Antibody Fv variants against an Acidobacteriota oxidative damage protection protein

The site on this oxidative damage protection protein from Acidobacteriota poses a problem of mixed chemistry. Its helices and neighbouring loops place methionine, valine and aromatic side chains among glutamates, aspartates and arginines. A binder has to cover the nonpolar surface without cutting the charged groups off from both water and a polar partner.

Target sequence: MNGATVACARCGRSGAPALAKAPVPGPLGVEIRARVCSECWAEWRSVEVMAINELRLNFMDPSAQDILAAEMRRFLGLDGAPGTEPEKNPDPR

Starting Fv: VH: QVQLVQSGAEVKKPGASVKVSCKASGYTFTNFGIHWVRQAPGQGLEWVGYIITIKGSGFYAQKFRGRVTMTRDTSISTAYMELSRLRSDDTAVYYCARRGDGPDNDGFAYWGRGTLVTVSS VL: QAVLTQPPSVSGAPGQRVTISCTGSSSNIGADNDVHWYQQLPGTAPKLLIYGNNNRPSGVPDRFSGSKSGTSASLAITGLQAEDEADYYCQSLDVKYADRVFGGGTQLTVL

Modelled complex:
Amino acid sequence: MNGATVACARCGRSGAPALAKAPVPGPLGVEIRARVCSECWAEWRSVEVMAINELRLNFMDPSAQDILAAEMRRFLGLDGAPGTEPEKNPDPR
Amino acid sequence: QVQLVQSGAEVKKPGASVKVSCKASGYTFTNFGIHWVRQAPGQGLEWVGYIITIKGSGFYAQKFRGRVTMTRDTSISTAYMELSRLRSDDTAVYYCARRGDGPDNDGFAYWGRGTLVTVSS
Amino acid sequence: QAVLTQPPSVSGAPGQRVTISCTGSSSNIGADNDVHWYQQLPGTAPKLLIYGNNNRPSGVPDRFSGSKSGTSASLAITGLQAEDEADYYCQSLDVKYADRVFGGGTQLTVL
Repeated sequence: MNGATVACARCGRSGAPALAKAPVPGPLGVEIRARVCSECWAEWRSVEVMAINELRLNFMDPSAQDILAAEMRRFLGLDGAPGTEPEKNPDPR
Repeated sequence: QVQLVQSGAEVKKPGASVKVSCKASGYTFTNFGIHWVRQAPGQGLEWVGYIITIKGSGFYAQKFRGRVTMTRDTSISTAYMELSRLRSDDTAVYYCARRGDGPDNDGFAYWGRGTLVTVSS
Repeated sequence: QAVLTQPPSVSGAPGQRVTISCTGSSSNIGADNDVHWYQQLPGTAPKLLIYGNNNRPSGVPDRFSGSKSGTSASLAITGLQAEDEADYYCQSLDVKYADRVFGGGTQLTVL
């Protein structure tokens, strides 16, 4: 544990454990590291394959990566300004 | 044999919340998401969002972010949509739907009969 | 409201051919995303009519067909029958927010 914290856009905690590094390349990874806690990122990783399957994404199609990134942003609360409409608690336990 | 059976009509006042249920049968509930689509009277179809049923993870259209919550109870194969801070333009039939079985079929092959939610003062 | 544009109404005589257009943008149909079509009879839930641009589910007659080109899709109905009188919706995926987006609907009248 490196002690760094973040105000998480998904779960709303102001002192949640931060990611040690950007989890994906490019500006999206910088945004995720700045705005999403490690626990919410791990939760995305646990659903990612199921989202791919539900959308029937085929990564031979040029749009598939953009669609998955949009789903990721939606899940993580990054598809609007943080705090303007707080994410409802989708997993209250 | 896939069936989606929805809860009955609701009448609500502005500012209230509503929770609609969708009980699935005829397939393994956790293998598919449940989508919600609404239709205001005399209007077209509008996608609200979906839930990944095995994890209970909701994905919401941007218009409904912050007002909608999707949940499920895997023990009774039932999905729920809750819409809060209702206003009169939320009056609509709310459908649950599931994608098709085929590899290229993310169209909505199975639909509930719909639940009319009326919001009036 | 509708992201995809459909004509509000079309009409045809029994036995004729009609087409219903569905126009999107570079972020949905133009991103090579699939188009699905639904038939909605009065007072009923929508029914999947065409999926993946041009595939018919079991039980849908071959006089219904779909196509996609550029930013647009089209549903064609040949041998028009009275029971085809319904509302028709197209649907695709928009890559910007991964939203499922519908057309505004087309009311088909059989004269």

Binder residues are marked VH or VL, and numbering runs sequentially along each chain instead of following an antibody scheme. All structures and changes in binding described here are computed, and none comes from an experiment. The starting Fv is the first baseline.

Mutant 1. The replacement is VH histidine 35 to asparagine, in CDR-H1, where the histidine forms a hydrogen bond with target Glu54. The mutant is a far poorer predicted binder, and the baseline stays. No reliable complex emerges. Asparagine can also donate a hydrogen bond, but it is shorter and may not reach the carboxylate.

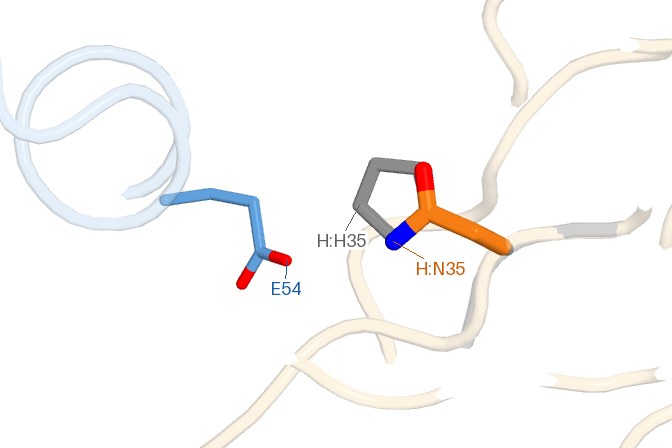
VH histidine 35 to asparagine, overlaid on the baseline pose near target Glu54, with the old side chain gray, the new one orange and target residues blue. Only one of the repeated predictions is pictured each time, with dashes for its possible hydrogen bonds; the discussion ignores those that don't recur across predictions.

Mutant 2. In CDR-H2, VH Lys55 lies against target Ser46, Val47 and Met50, and the replacement is lysine 55 to leucine. The modelled interaction gets much weaker, so lysine is kept. The mutant's position on the target is uncertain. Although leucine suits nonpolar neighbours in principle, this spot may need the reach or charged tip of lysine.

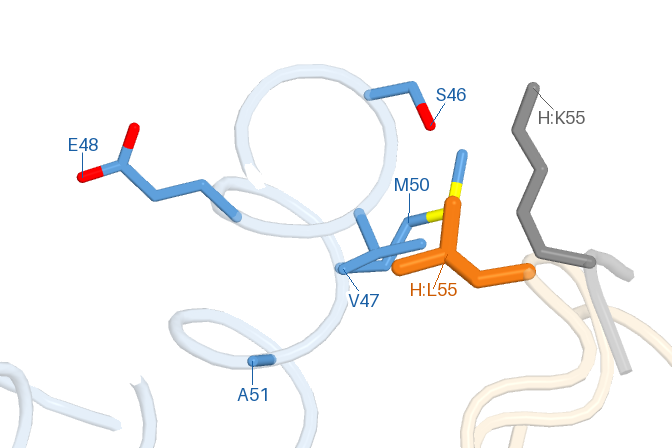
VH lysine 55 to leucine, overlaid on the baseline pose beside target Ser46, Val47, Glu48, Met50 and Ala51.

Mutant 3. VL valine 95 to serine alters a CDR-L3 residue that rests on target Ile67. This is predicted to improve binding, and the mutant becomes the baseline. Serine only grazes target Ser63, Asp66, Ile67 and Ala70. Elsewhere, VH Arg65 is no longer close to target Arg74, nor VL Asp32 to target Asp61, and the VL Ala31 backbone loses its hydrogen bond to target Ser63. Less repulsion between like charges may contribute, or a small polar residue may simply fit this partly polar patch better.

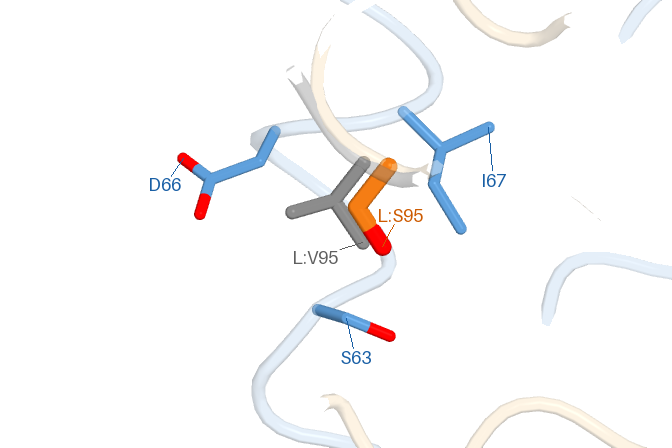
VL valine 95 to serine, with target Ser63, Asp66 and Ile67.

Mutant 4. VH tyrosine 50 to lysine replaces a CDR-H2 ring that sits against target Glu54 and Glu71 and hydrogen bonds to the latter. The mutant underperforms severely in silico and is set aside. Its contacts cannot be assigned with confidence. A positive charge looks complementary to these glutamates, but a flexible chain probably cannot stand in for the ring and the hydroxyl it positions.

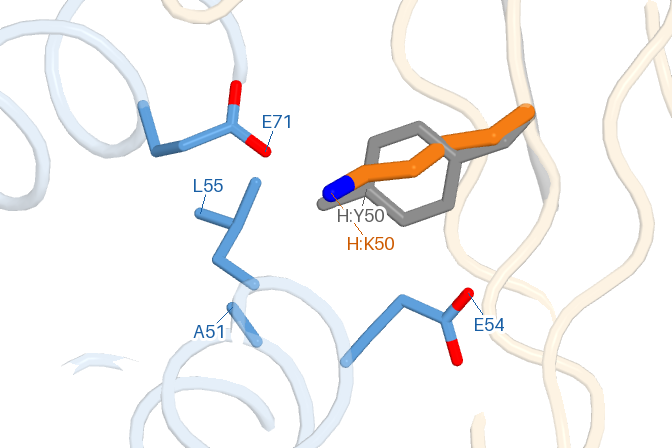
VH tyrosine 50 to lysine, overlaid on the baseline pose among target Ala51, Glu54, Leu55 and Glu71.

Mutant 5. VL Asp99 in CDR-L3 forms a salt bridge with target Arg74, and the replacement is aspartate 99 to glutamine. It is predicted to be strongly deleterious, leaving the baseline unchanged. There is no dependable bound structure to inspect. A neutral amide cannot preserve the ion pair, which is the likely cost.

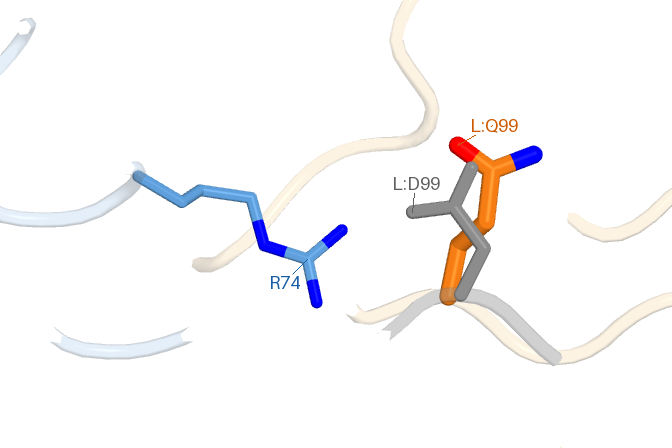
VL aspartate 99 to glutamine, overlaid on the baseline pose next to target Arg74.

Mutant 6. VH histidine 35 to lysine changes the CDR-H1 hydrogen bond partner of target Glu54. Predicted binding is greatly impaired, and histidine stays. The Fv finds no well-defined placement. Taken with the asparagine result, this suggests that the shape and bonding geometry of the imidazole matter more than simply offering a donor or a positive charge.

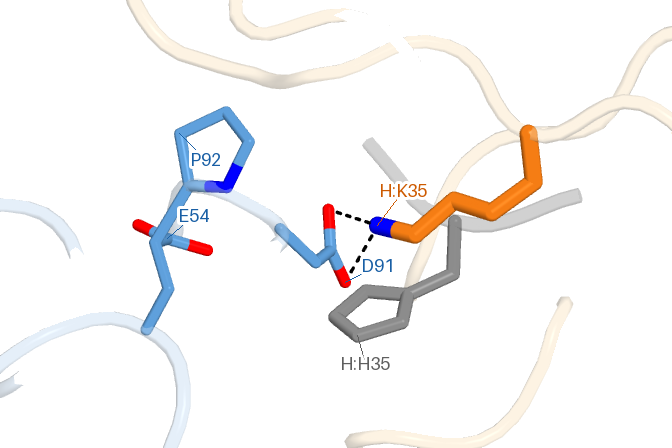
VH histidine 35 to lysine, with target Glu54, Asp91 and Pro92.

Mutant 7. The replacement is VH isoleucine 54 to lysine, at a CDR-H2 position touching target Met50. The mutant outperforms the baseline in silico and takes its place. Lysine keeps the methionine contact, and VL Asp32 again lies near the like charge of target Asp61. The lysine's methylenes may supply the packing while its amine stays in water, though the contacts do not explain the gain.

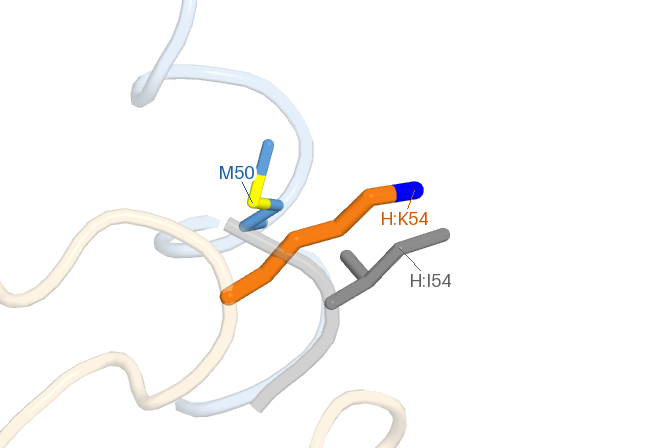
VH isoleucine 54 to lysine, beside target Met50.

Mutant 8. VH tyrosine 50 to tryptophan enlarges the ring that meets target Glu54 and hydrogen bonds to target Glu71. The result is a much poorer predicted binder, which is not carried forward. Tryptophan still bonds to target Glu71 and contacts target Ala51 and Glu54, but the Fv shifts. VH Ile52 reaches target Val47, and VH Asp106 and VL Asp34 gain salt bridges to target Arg56, while VH Arg99 loses its bridge to target Glu54. The bulkier ring seems to disturb the arrangement around that glutamate at a cost the new contacts do not repay.

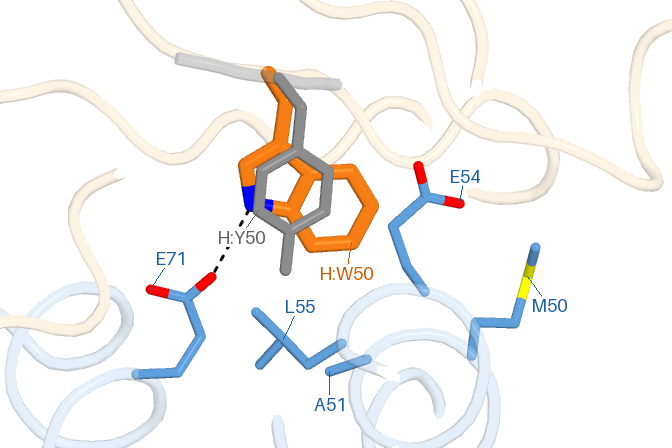
VH tyrosine 50 to tryptophan, with target Met50, Ala51, Glu54, Leu55 and Glu71.

Mutant 9. VH Phe59 in CDR-H2 nestles against target Trp44, Glu71 and Phe75, and phenylalanine 59 to tyrosine adds a hydroxyl to it. The modelled interaction becomes far weaker, and the baseline holds. No trustworthy binding mode results. The hydroxyl may crowd this largely aromatic pocket, or be buried there without a partner.

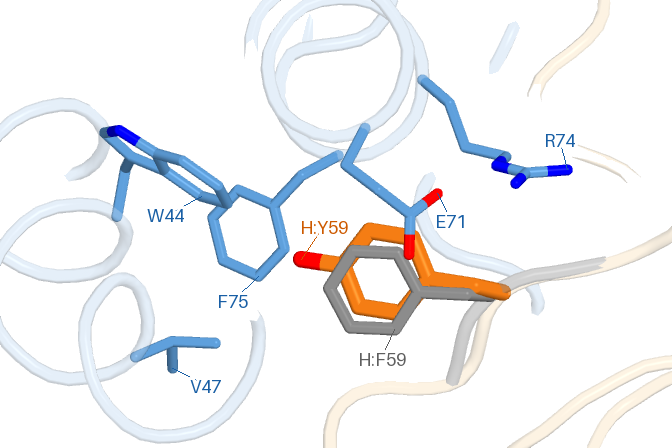
VH phenylalanine 59 to tyrosine, overlaid on the baseline pose among target Trp44, Val47, Glu71, Arg74 and Phe75.

Mutant 10. VH proline 103 to glutamate falls in CDR-H3, where the proline's backbone accepts a hydrogen bond from target Arg56. The replacement is predicted to be about neutral, and proline is retained. Glutamate makes the same backbone bond and adds no salt bridge. A contact made through the main chain plausibly explains why the swap matters so little.

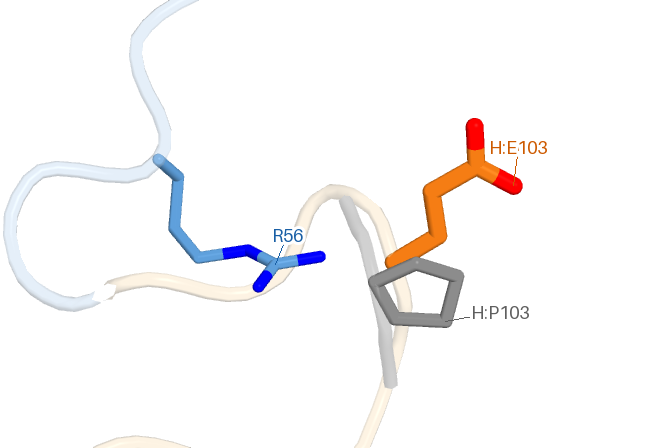
VH proline 103 to glutamate, near target Arg56.

Mutant 11. Also in CDR-H3, VH aspartate 106 to alanine changes a residue that leans on target Arg56. This mutant is a better predicted binder and becomes the baseline. Alanine preserves the contact. The aspartate has no salt bridge to that arginine in the preceding baseline, so removing it may spare the cost of partly desolvating a carboxylate that gives little back.

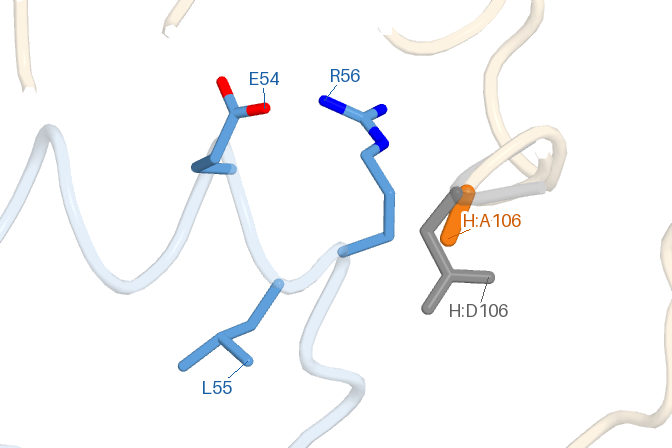
VH aspartate 106 to alanine, with target Glu54, Leu55 and Arg56.

Mutant 12. The replacement is VL aspartate 99 to threonine, at the CDR-L3 salt bridge with target Arg74. It is predicted to impair binding sharply, so aspartate remains. The complex is too uncertain to read contacts from. Glutamine and threonine differ in length and branching but are both uncharged, which points to the negative charge as the missing feature.

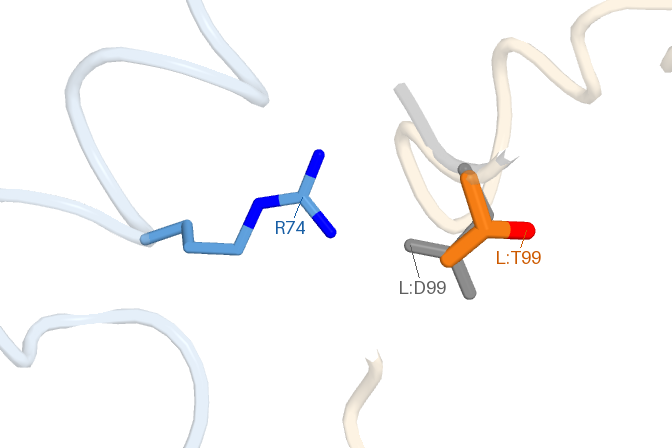
VL aspartate 99 to threonine, overlaid on the baseline pose next to target Arg74.

Mutant 13. VL Ser95 lightly brushes target Ser63, Asp66, Ile67 and Ala70, and serine 95 to valine puts the starting residue into the current baseline. The mutant underperforms in silico, and serine is kept. Valine makes only a glancing contact with target Ala70. Meanwhile VH Phe59 gains contact with target Arg74, and VH Lys55 loses target Ser46. This agrees with mutant 3 and suggests that a branched nonpolar group brings no packing benefit here.

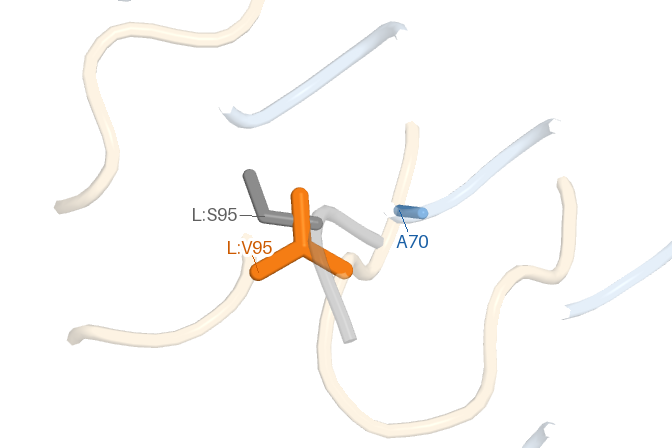
VL serine 95 to valine near target Ala70, with the baseline overlaid on the mutant's pose.

Mutant 14. VH lysine 55 to serine shortens the CDR-H2 side chain that runs along target Ser46, Val47 and Met50. The effect is predicted to be highly deleterious, and the baseline is unchanged. Serine scarcely reaches target Val47 and Met50. Since leucine also fares badly, the position probably depends on lysine's length, its charge or both.

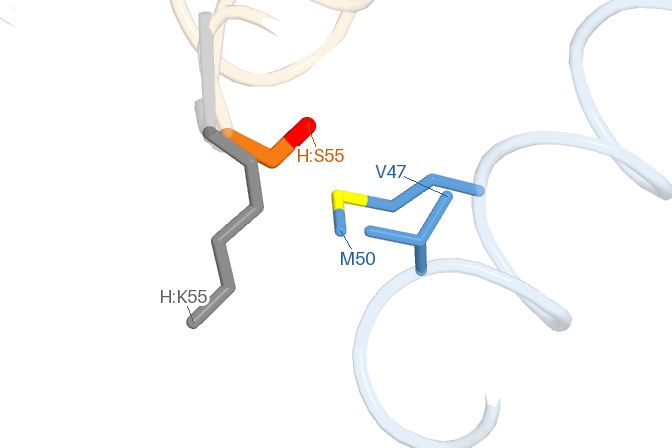
VH lysine 55 to serine near target Val47 and Met50, with the baseline overlaid on the mutant's pose.

Mutant 15. VL arginine 100 to lysine keeps the charge of a CDR-L3 residue that presses on target Leu55. The modelled interaction gets stronger, making this the baseline. Lysine itself only skims the leucine, but the surrounding packing changes. VH Tyr50 gains target Leu55, VH Ser57 gains target Val47, and VH Ile52 trades target Ala51 for Glu54, while VL Leu93 loses target Leu55. The slimmer side chain may let CDR-H2 settle more snugly against the helix.

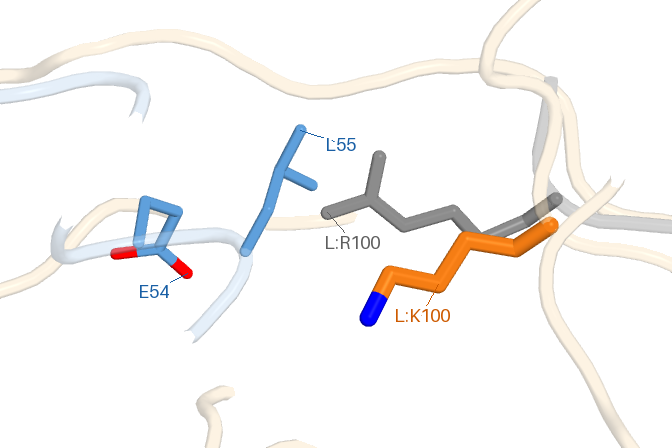
VL arginine 100 to lysine, with target Glu54 and Leu55.

Mutant 16. VH phenylalanine 59 to tyrosine is now made in a baseline where the ring contacts target Trp44, Val47, Glu71, Arg74 and Phe75. The mutant is a far poorer predicted binder and is dropped. As with mutant 9, no convincing complex forms. The same result in both backgrounds suggests that the pocket itself disfavours the hydroxyl.

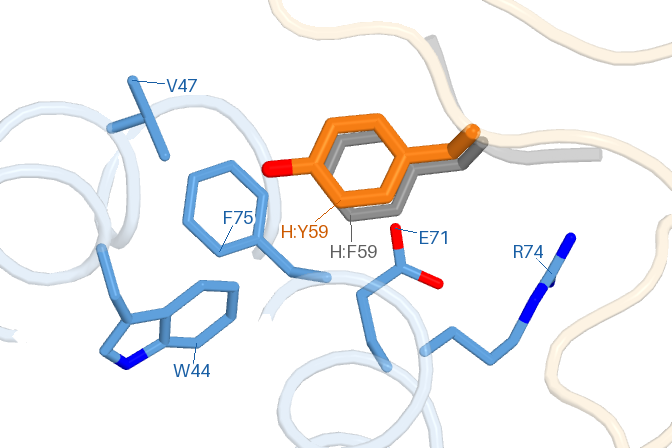
VH phenylalanine 59 to tyrosine, with target Trp44, Val47, Glu71, Arg74 and Phe75.

The best design overall is mutant 15, which combines VH isoleucine 54 to lysine, VH aspartate 106 to alanine, VL valine 95 to serine and VL arginine 100 to lysine. It is a far better predicted binder than the starting Fv, and its interface is modelled with confidence.

Final Fv: VH: QVQLVQSGAEVKKPGASVKVSCKASGYTFTNFGIHWVRQAPGQGLEWVGYIITKKGSGFYAQKFRGRVTMTRDTSISTAYMELSRLRSDDTAVYYCARRGDGPDNAGFAYWGRGTLVTVSS VL: QAVLTQPPSVSGAPGQRVTISCTGSSSNIGADNDVHWYQQLPGTAPKLLIYGNNNRPSGVPDRFSGSKSGTSASLAITGLQAEDEADYYCQSLDSKYADKVFGGGTQLTVL

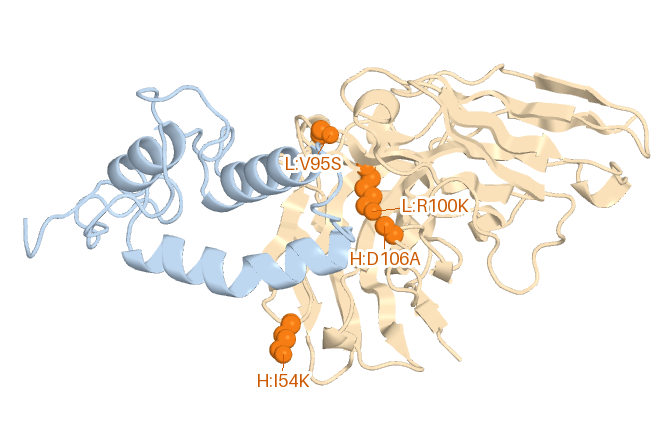
The whole final complex, with the target pale blue, the binder pale orange and the side chains that differ from the start as orange spheres.

Against this target, the predictions favor well-matched partners for the charged residues. Target Glu54 takes hydrogen bonds from VH His35 and the VH Gly33 backbone, plus a salt bridge from VH Arg99. Target Glu71 pairs with VH Tyr50. Target Arg74 is best served by a carboxylate at VL 99, alongside backbone bonds from VH Tyr60, VL Tyr97 and VL Ala98. For the nonpolar surface, they favor phenylalanine at VH 59 against target Trp44 and Phe75, and long lysine chains at VH 54 and 55 over target Met50, the latter also covering target Val47.

Elsewhere the predictions prefer smaller side chains: serine at VL 95, alanine at VH 106 and lysine over arginine at VL 100. VH 103, which bonds through its backbone, accepts either proline or glutamate. The changes they argue against are neutralising VL Asp99, shortening VH Lys55 to an uncharged residue, adding a hydroxyl to VH Phe59, enlarging VH Tyr50 and trading VH His35 for an amide. Nor do they reward opposite charge alone, as lysine is a poor substitute for the ring at either VH 35 or VH 50 despite the neighbouring target glutamates.